# Shaping a minibinder around a loop and strand of TsaE

A phenylalanine in a loop marked this site on TsaE, a bacterial tRNA threonylcarbamoyladenosine biosynthesis protein. Beside it lay a strand and a helical patch. All structures and binding outcomes here were predicted by computer, and none was measured.

Target sequence: MKLAEKNMSTNWVSHSVADTHKLAGSIASYIRPGDVLALCGTLASGKTTFVQGLCKSLGVSAPVNSPTFTLINEYSGKFPIYHFDCYRLESEEELFSLGYEEYFYGEGVVLIEWADRIRSLLPDYSIALTFHHDFSQETSRKIILECQDARQELCDSLL

Starting minibinder, 66 residues: MDIVEAFRELLEELRDHRLSYSSRRAGPNERILVLIAESPDVRQIFVFLIDDDEYARMVALIREAQ

The binder's first helix met that phenylalanine, F69, while its third strand paired with the target's L71 to E74. Each round mutated the baseline, meaning the best design so far. Mutations always refer to the binder.

## Around the loop phenylalanine

Round 1 tested F48I against the starting design, and the predicted advantage went to the variant. Both side chains, on strand 3, touched the target's F69. With isoleucine, the binder's F7 also reached that ring and its V47 formed a backbone hydrogen bond to F69, although contacts with the target's E93 and L98 were lost. The smaller side chain may have let the loop settle closer. F48I joined the baseline.

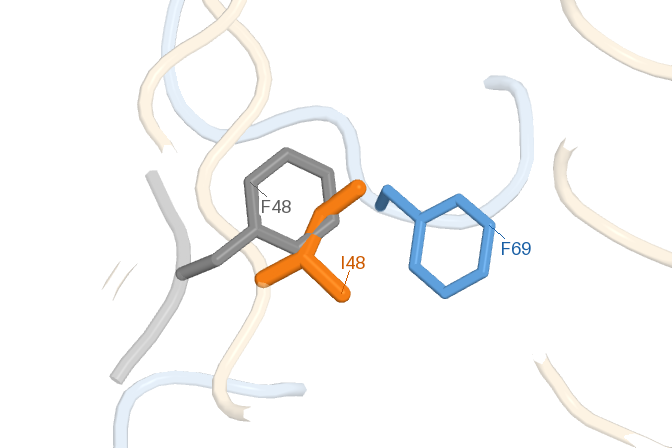
F48I beside the target's F69, with the old side chain gray, the new one orange and target residues blue. The close-ups each come from a single predicted structure, whose polar contacts are dashed; a bond that most other predictions lack is treated as absent in the text.

Relative to the baseline, F7P in round 2 greatly weakened the predicted association. Position 7 lost the target's F69, and the new backbone bond disappeared. Proline probably both removed an aromatic partner and disturbed helix 1.

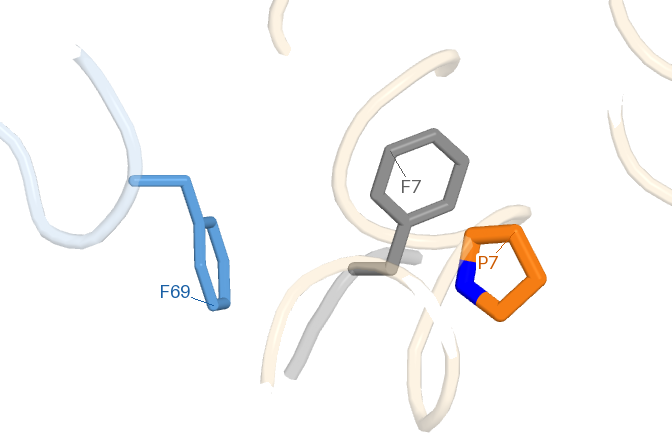
F7P and the target's F69.

## The helical patch

In round 3, the variant with S22Y, A26I and D41E behaved as an improved binder in the model. On strand 1, positions 22 and 26 had made no steady contact; now tyrosine grazed the target's S97 and L98, and isoleucine rested against its E93. Loop position 41 stayed peripheral. Larger side chains plausibly bridged a gap to the helix, though no mutation was isolated. All three were kept.

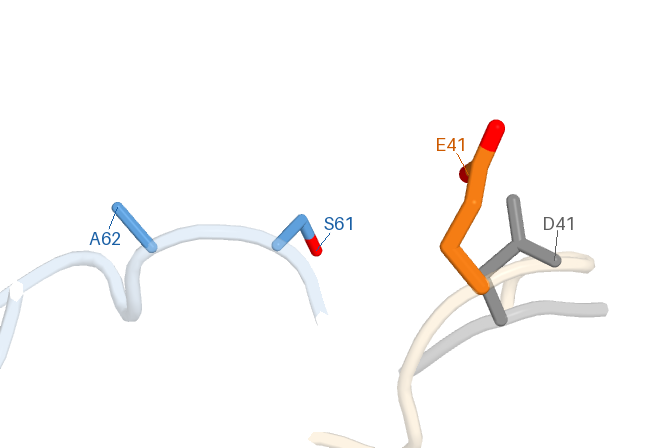
D41E near the target's S61 and A62.

My read on round 4's R24V, V47P, L49P and Y55N: probably a gain in predicted affinity. The binder's V24 still touched the target's S97, without arginine's hydrogen bond to it or salt bridge to E93. On strand 3, P47 gave up a backbone bond to the target's T70 but added I72 to its contacts with T70, E94 and L98. P49 reached the target's E90 as well as E94, while N55 made no steady contact. Compact, rigid rings may have suited this surface. The four entered the baseline together.

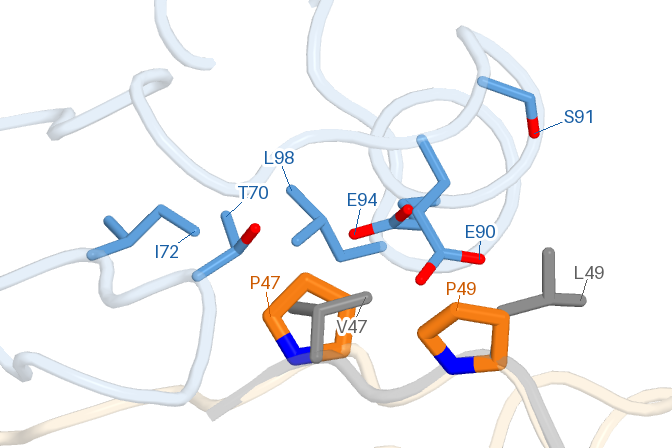
V47P and L49P among the target's T70, I72, E90, E94 and L98.

## Along the paired strands

Round 5 set A6Q, E30R and F46M against the baseline, and the model favored the baseline. The binder's Q6 still touched the target's F69, and R30 gained a salt bridge to its E93. However, position 46 shifted from the target's L71 to F69 and T70, while the binder's F7 lost F69 and its Q44 lost a hydrogen bond to N73.

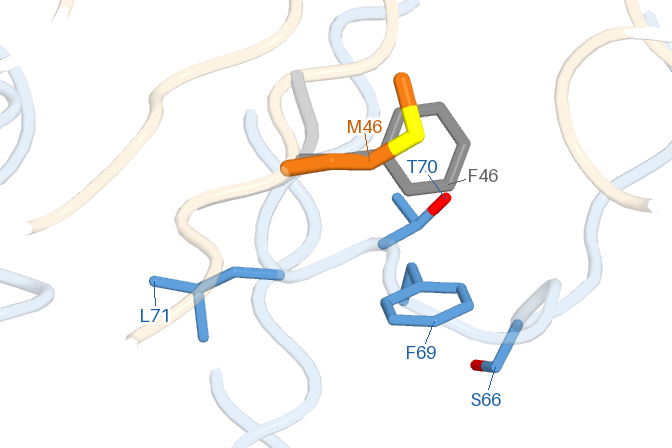
F46M with the target's F69, T70 and L71.

In round 6, I3L, L10Y, E41Q and Q44F sharply weakened the predicted association. No reliable binding arrangement emerged, so new contacts could not be read. The binder's I3 and L10 had flanked the target's F69, and phenylalanine could not reproduce Q44's side-chain hydrogen bond to the target's N73. Either disturbance could have mattered.

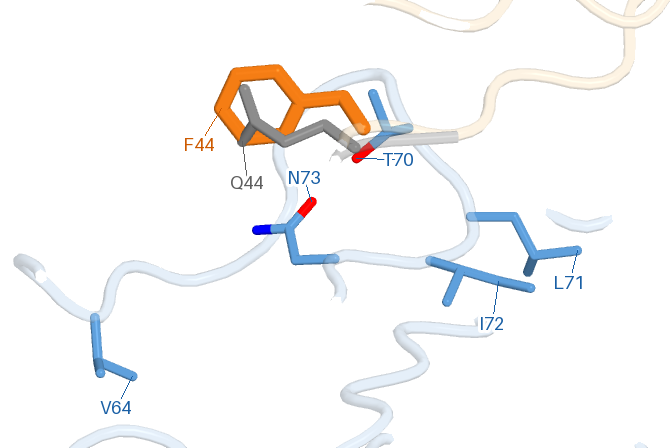
Q44F near the target's T70, L71, I72 and N73.

Round 7's variant, with P47V, I48F, P49R and I62V, was modelled as a severely compromised binder and had no dependable placement. It replaced consecutive strand 3 residues that had spanned the target's F69, I72 and E94, whereas position 62 had lain outside the interface. Blame could not be apportioned.

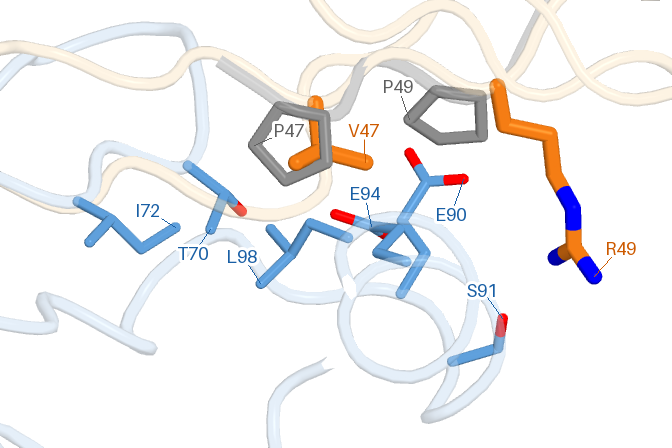
P47V and P49R, overlaid on the baseline's pose, with the target's T70, I72, E90 and E94.

F46M alone, in round 8, read as a probable loss of predicted affinity. Methionine again left the target's L71 for F69 and T70, and the binder's F7 and Q44 lost the same partners as in round 5. This mutation could therefore account for that earlier result. A flexible chain apparently held the local arrangement less well than the phenyl ring.

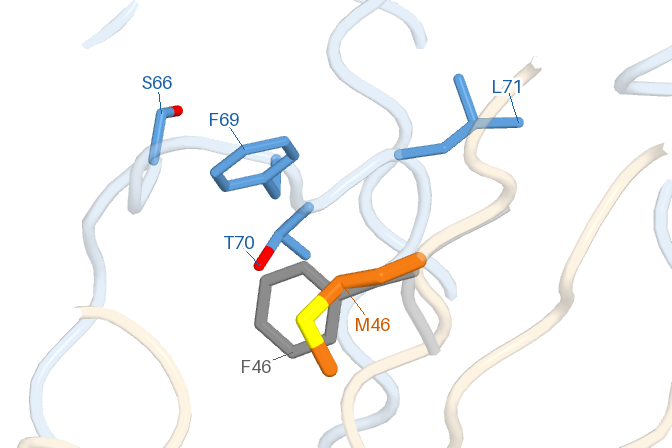
F46M beside the target's S66, F69, T70 and L71.

Round 9 compared V34H, E41F, I45N and I48L with the baseline, which held a large predicted advantage. The model could not place the variant with confidence. The binder's I45 had lain against the target's I72 and E74, so polar asparagine may have spoiled a nonpolar contact at the strand pairing, but the other mutations remained suspects.

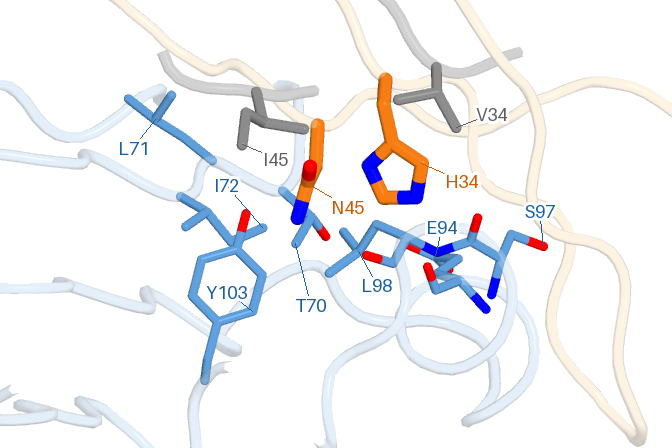
I45N and V34H, overlaid on the baseline's pose, near the target's I72, S97 and L98.

## The first helix and the face of the sheet

I3R, L10N, Y22H and V34I, in round 10, greatly weakened the computed association. The binder's N10 still touched the target's F69, but R3, A6 and F7 did not, suggesting that polar residues had broken up the ring's nonpolar shelter. H22 lost tyrosine's hydrogen bond to the backbone of the target's S97. Closer contact between the binder's I34 and the target's S97 and L98 did not compensate.

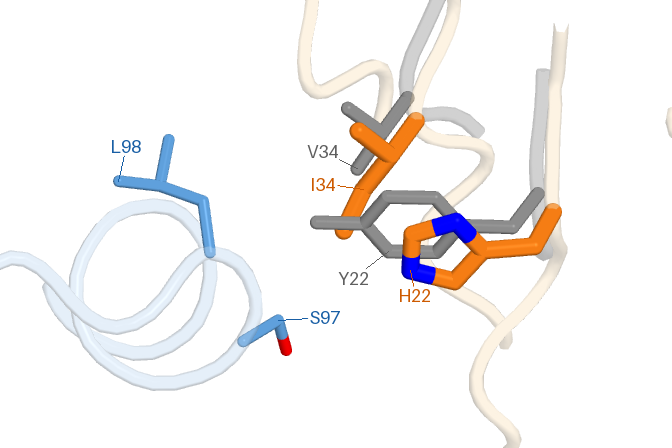
V34I and Y22H with the target's S97 and L98.

Round 11's variant, carrying I26L, I32L, V42N and F46W, behaved as a much poorer binder in the prediction. L26 lost the target's E93, L32 lost its S97, and N42 traded its N73 for A62. Tryptophan, like methionine, moved from the target's L71 to F69 and T70 as the binder's F7 disengaged. An aromatic ring alone seemed insufficient to preserve that arrangement.

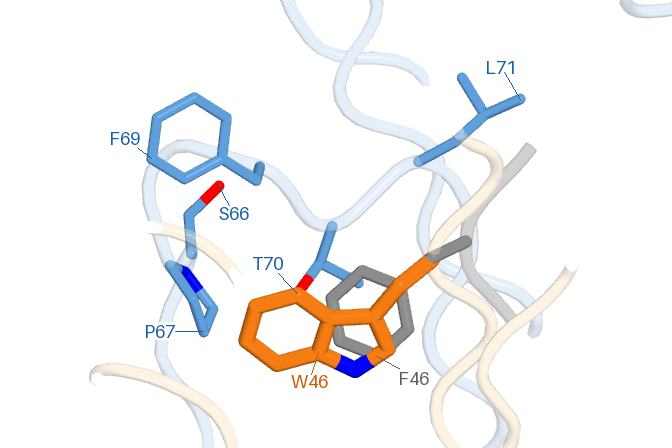
F46W with the target's P67, F69, T70 and L71.

My read on S20G, I48F and Q66R in round 12: probably a large loss of predicted affinity. Positions 20 and 66 made no steady contact before or after. The restored F48 touched the target's F69, but the binder's F7 no longer did. This mirrored round 1, although glycine might also have loosened strand 1.

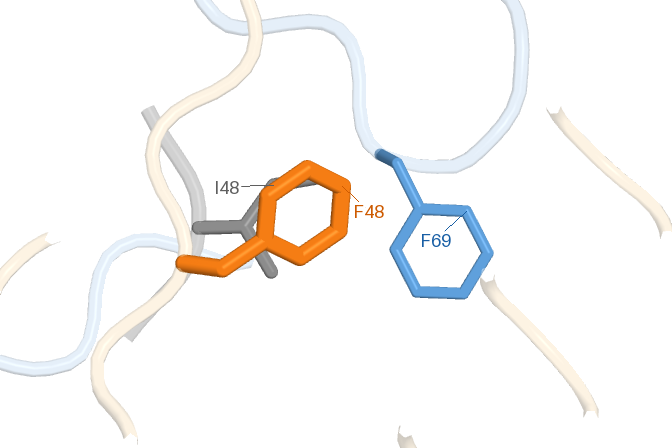
I48F beside the target's F69.

Round 13 matched E5D, E30R and F46M against the baseline, and the predicted advantage stayed with the baseline. Position 5 remained off the interface, and the binder's R30 again paired with the target's E93. Methionine repeated its shift, and the binder's I3 and F7 lost the target's F69. The salt bridge did not rescue F46M.

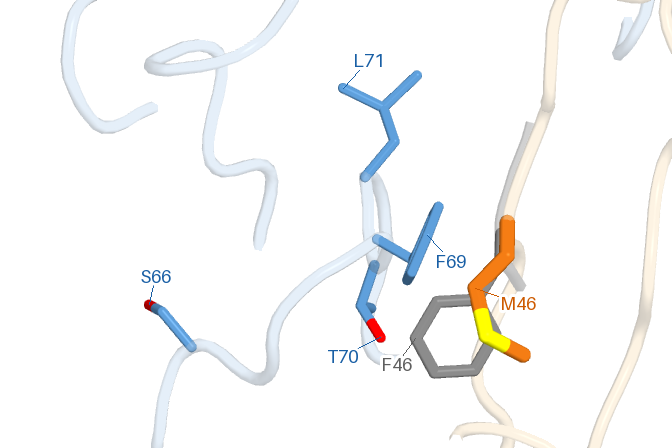
F46M near the target's F69, T70 and L71.

## The flanks of the site

Round 14's L10R, E41A and P49V weakened the predicted association considerably. The binder's R10 still touched the target's F69, but its F7 fell away. A41 remained marginal, and V49 kept the target's E94 while losing E90. Charge beside the ring or the loss of proline's rigidity could have contributed.

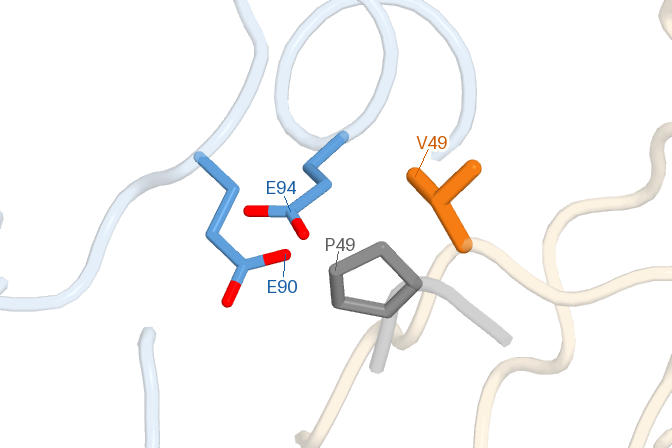
P49V with the target's E90 and E94.

In round 15, the variant with A6V, V24I and I26F was computed to be a badly compromised binder. Each side chain grew, yet each lost its target partner: F69, S97 and E93, respectively. The binder's Y22 also lost its hydrogen bond. The added bulk may have shifted the binder on the site.

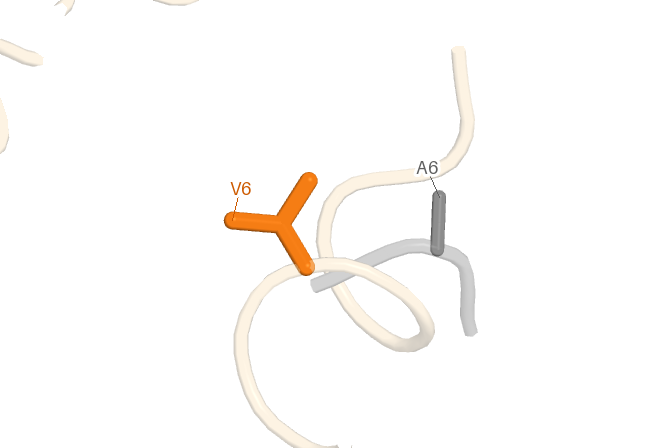
A6V, with the baseline overlaid on the variant's pose and no target residue close enough to draw.

R43Y, F46M and P47I, in round 16, read as a probable steep drop in predicted affinity, with no trustworthy bound arrangement. Tyrosine could not supply the salt bridge from the binder's R43 to the target's E74, and isoleucine replaced the proline nestled against the target's I72 and L98. Either might have compounded the known predicted cost of F46M.

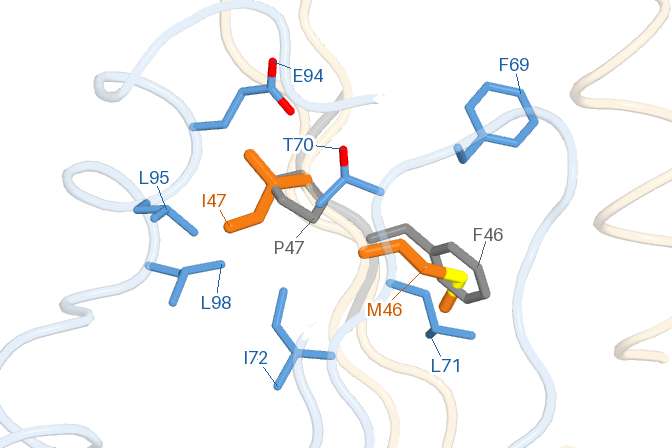
P47I and F46M, overlaid on the baseline's pose, with the target's F69, L71, I72 and L98.

## What TsaE wants from a binder

The best design came from round 4 and carried S22Y, R24V, A26I, D41E, V47P, F48I, L49P and Y55N. It was predicted to bind far better than the start, with a confidently modelled interface.

Final sequence: MDIVEAFRELLEELRDHRLSYYSVRIGPNERILVLIAESPEVRQIFPIPIDDDENARMVALIREAQ

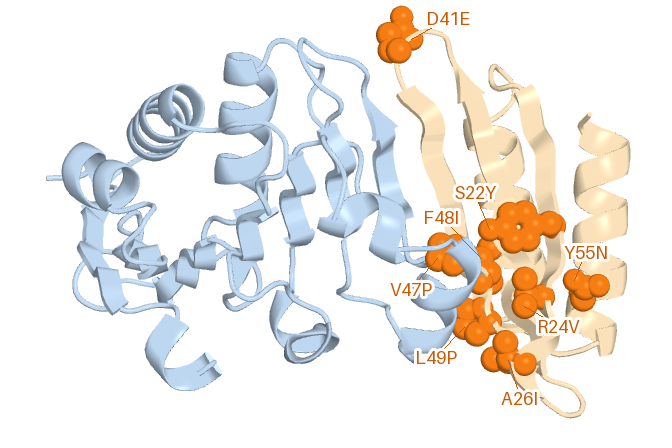
The final complex, with the target pale blue, the binder pale orange and side chains that differ from the start as orange spheres.

The predictions favored a nonpolar shelter for the target's F69, built from the binder's I3, small A6, aromatic F7, L10 and I48. Along the target's strand, they favored backbone pairing through the binder's R43 and I45, with positive R43 at E74, polar Q44 at N73 and F46 against L71. Toward the target's helical patch, they favored the binder's compact P47 and P49, aliphatic V24, I26 and I32, and a hydrogen-bonding Y22.

The clearest things to avoid were proline at binder position 7, methionine at 46 and phenylalanine at 48, each compared in isolation. Polar residues around the target's F69 and extra bulk at binder positions 6, 24 and 26 were disfavored only in combinations. A salt bridge to the target's E93 appeared dispensable, whereas every losing variant that could be placed had lost the contact between the binder's F7 and the target's F69.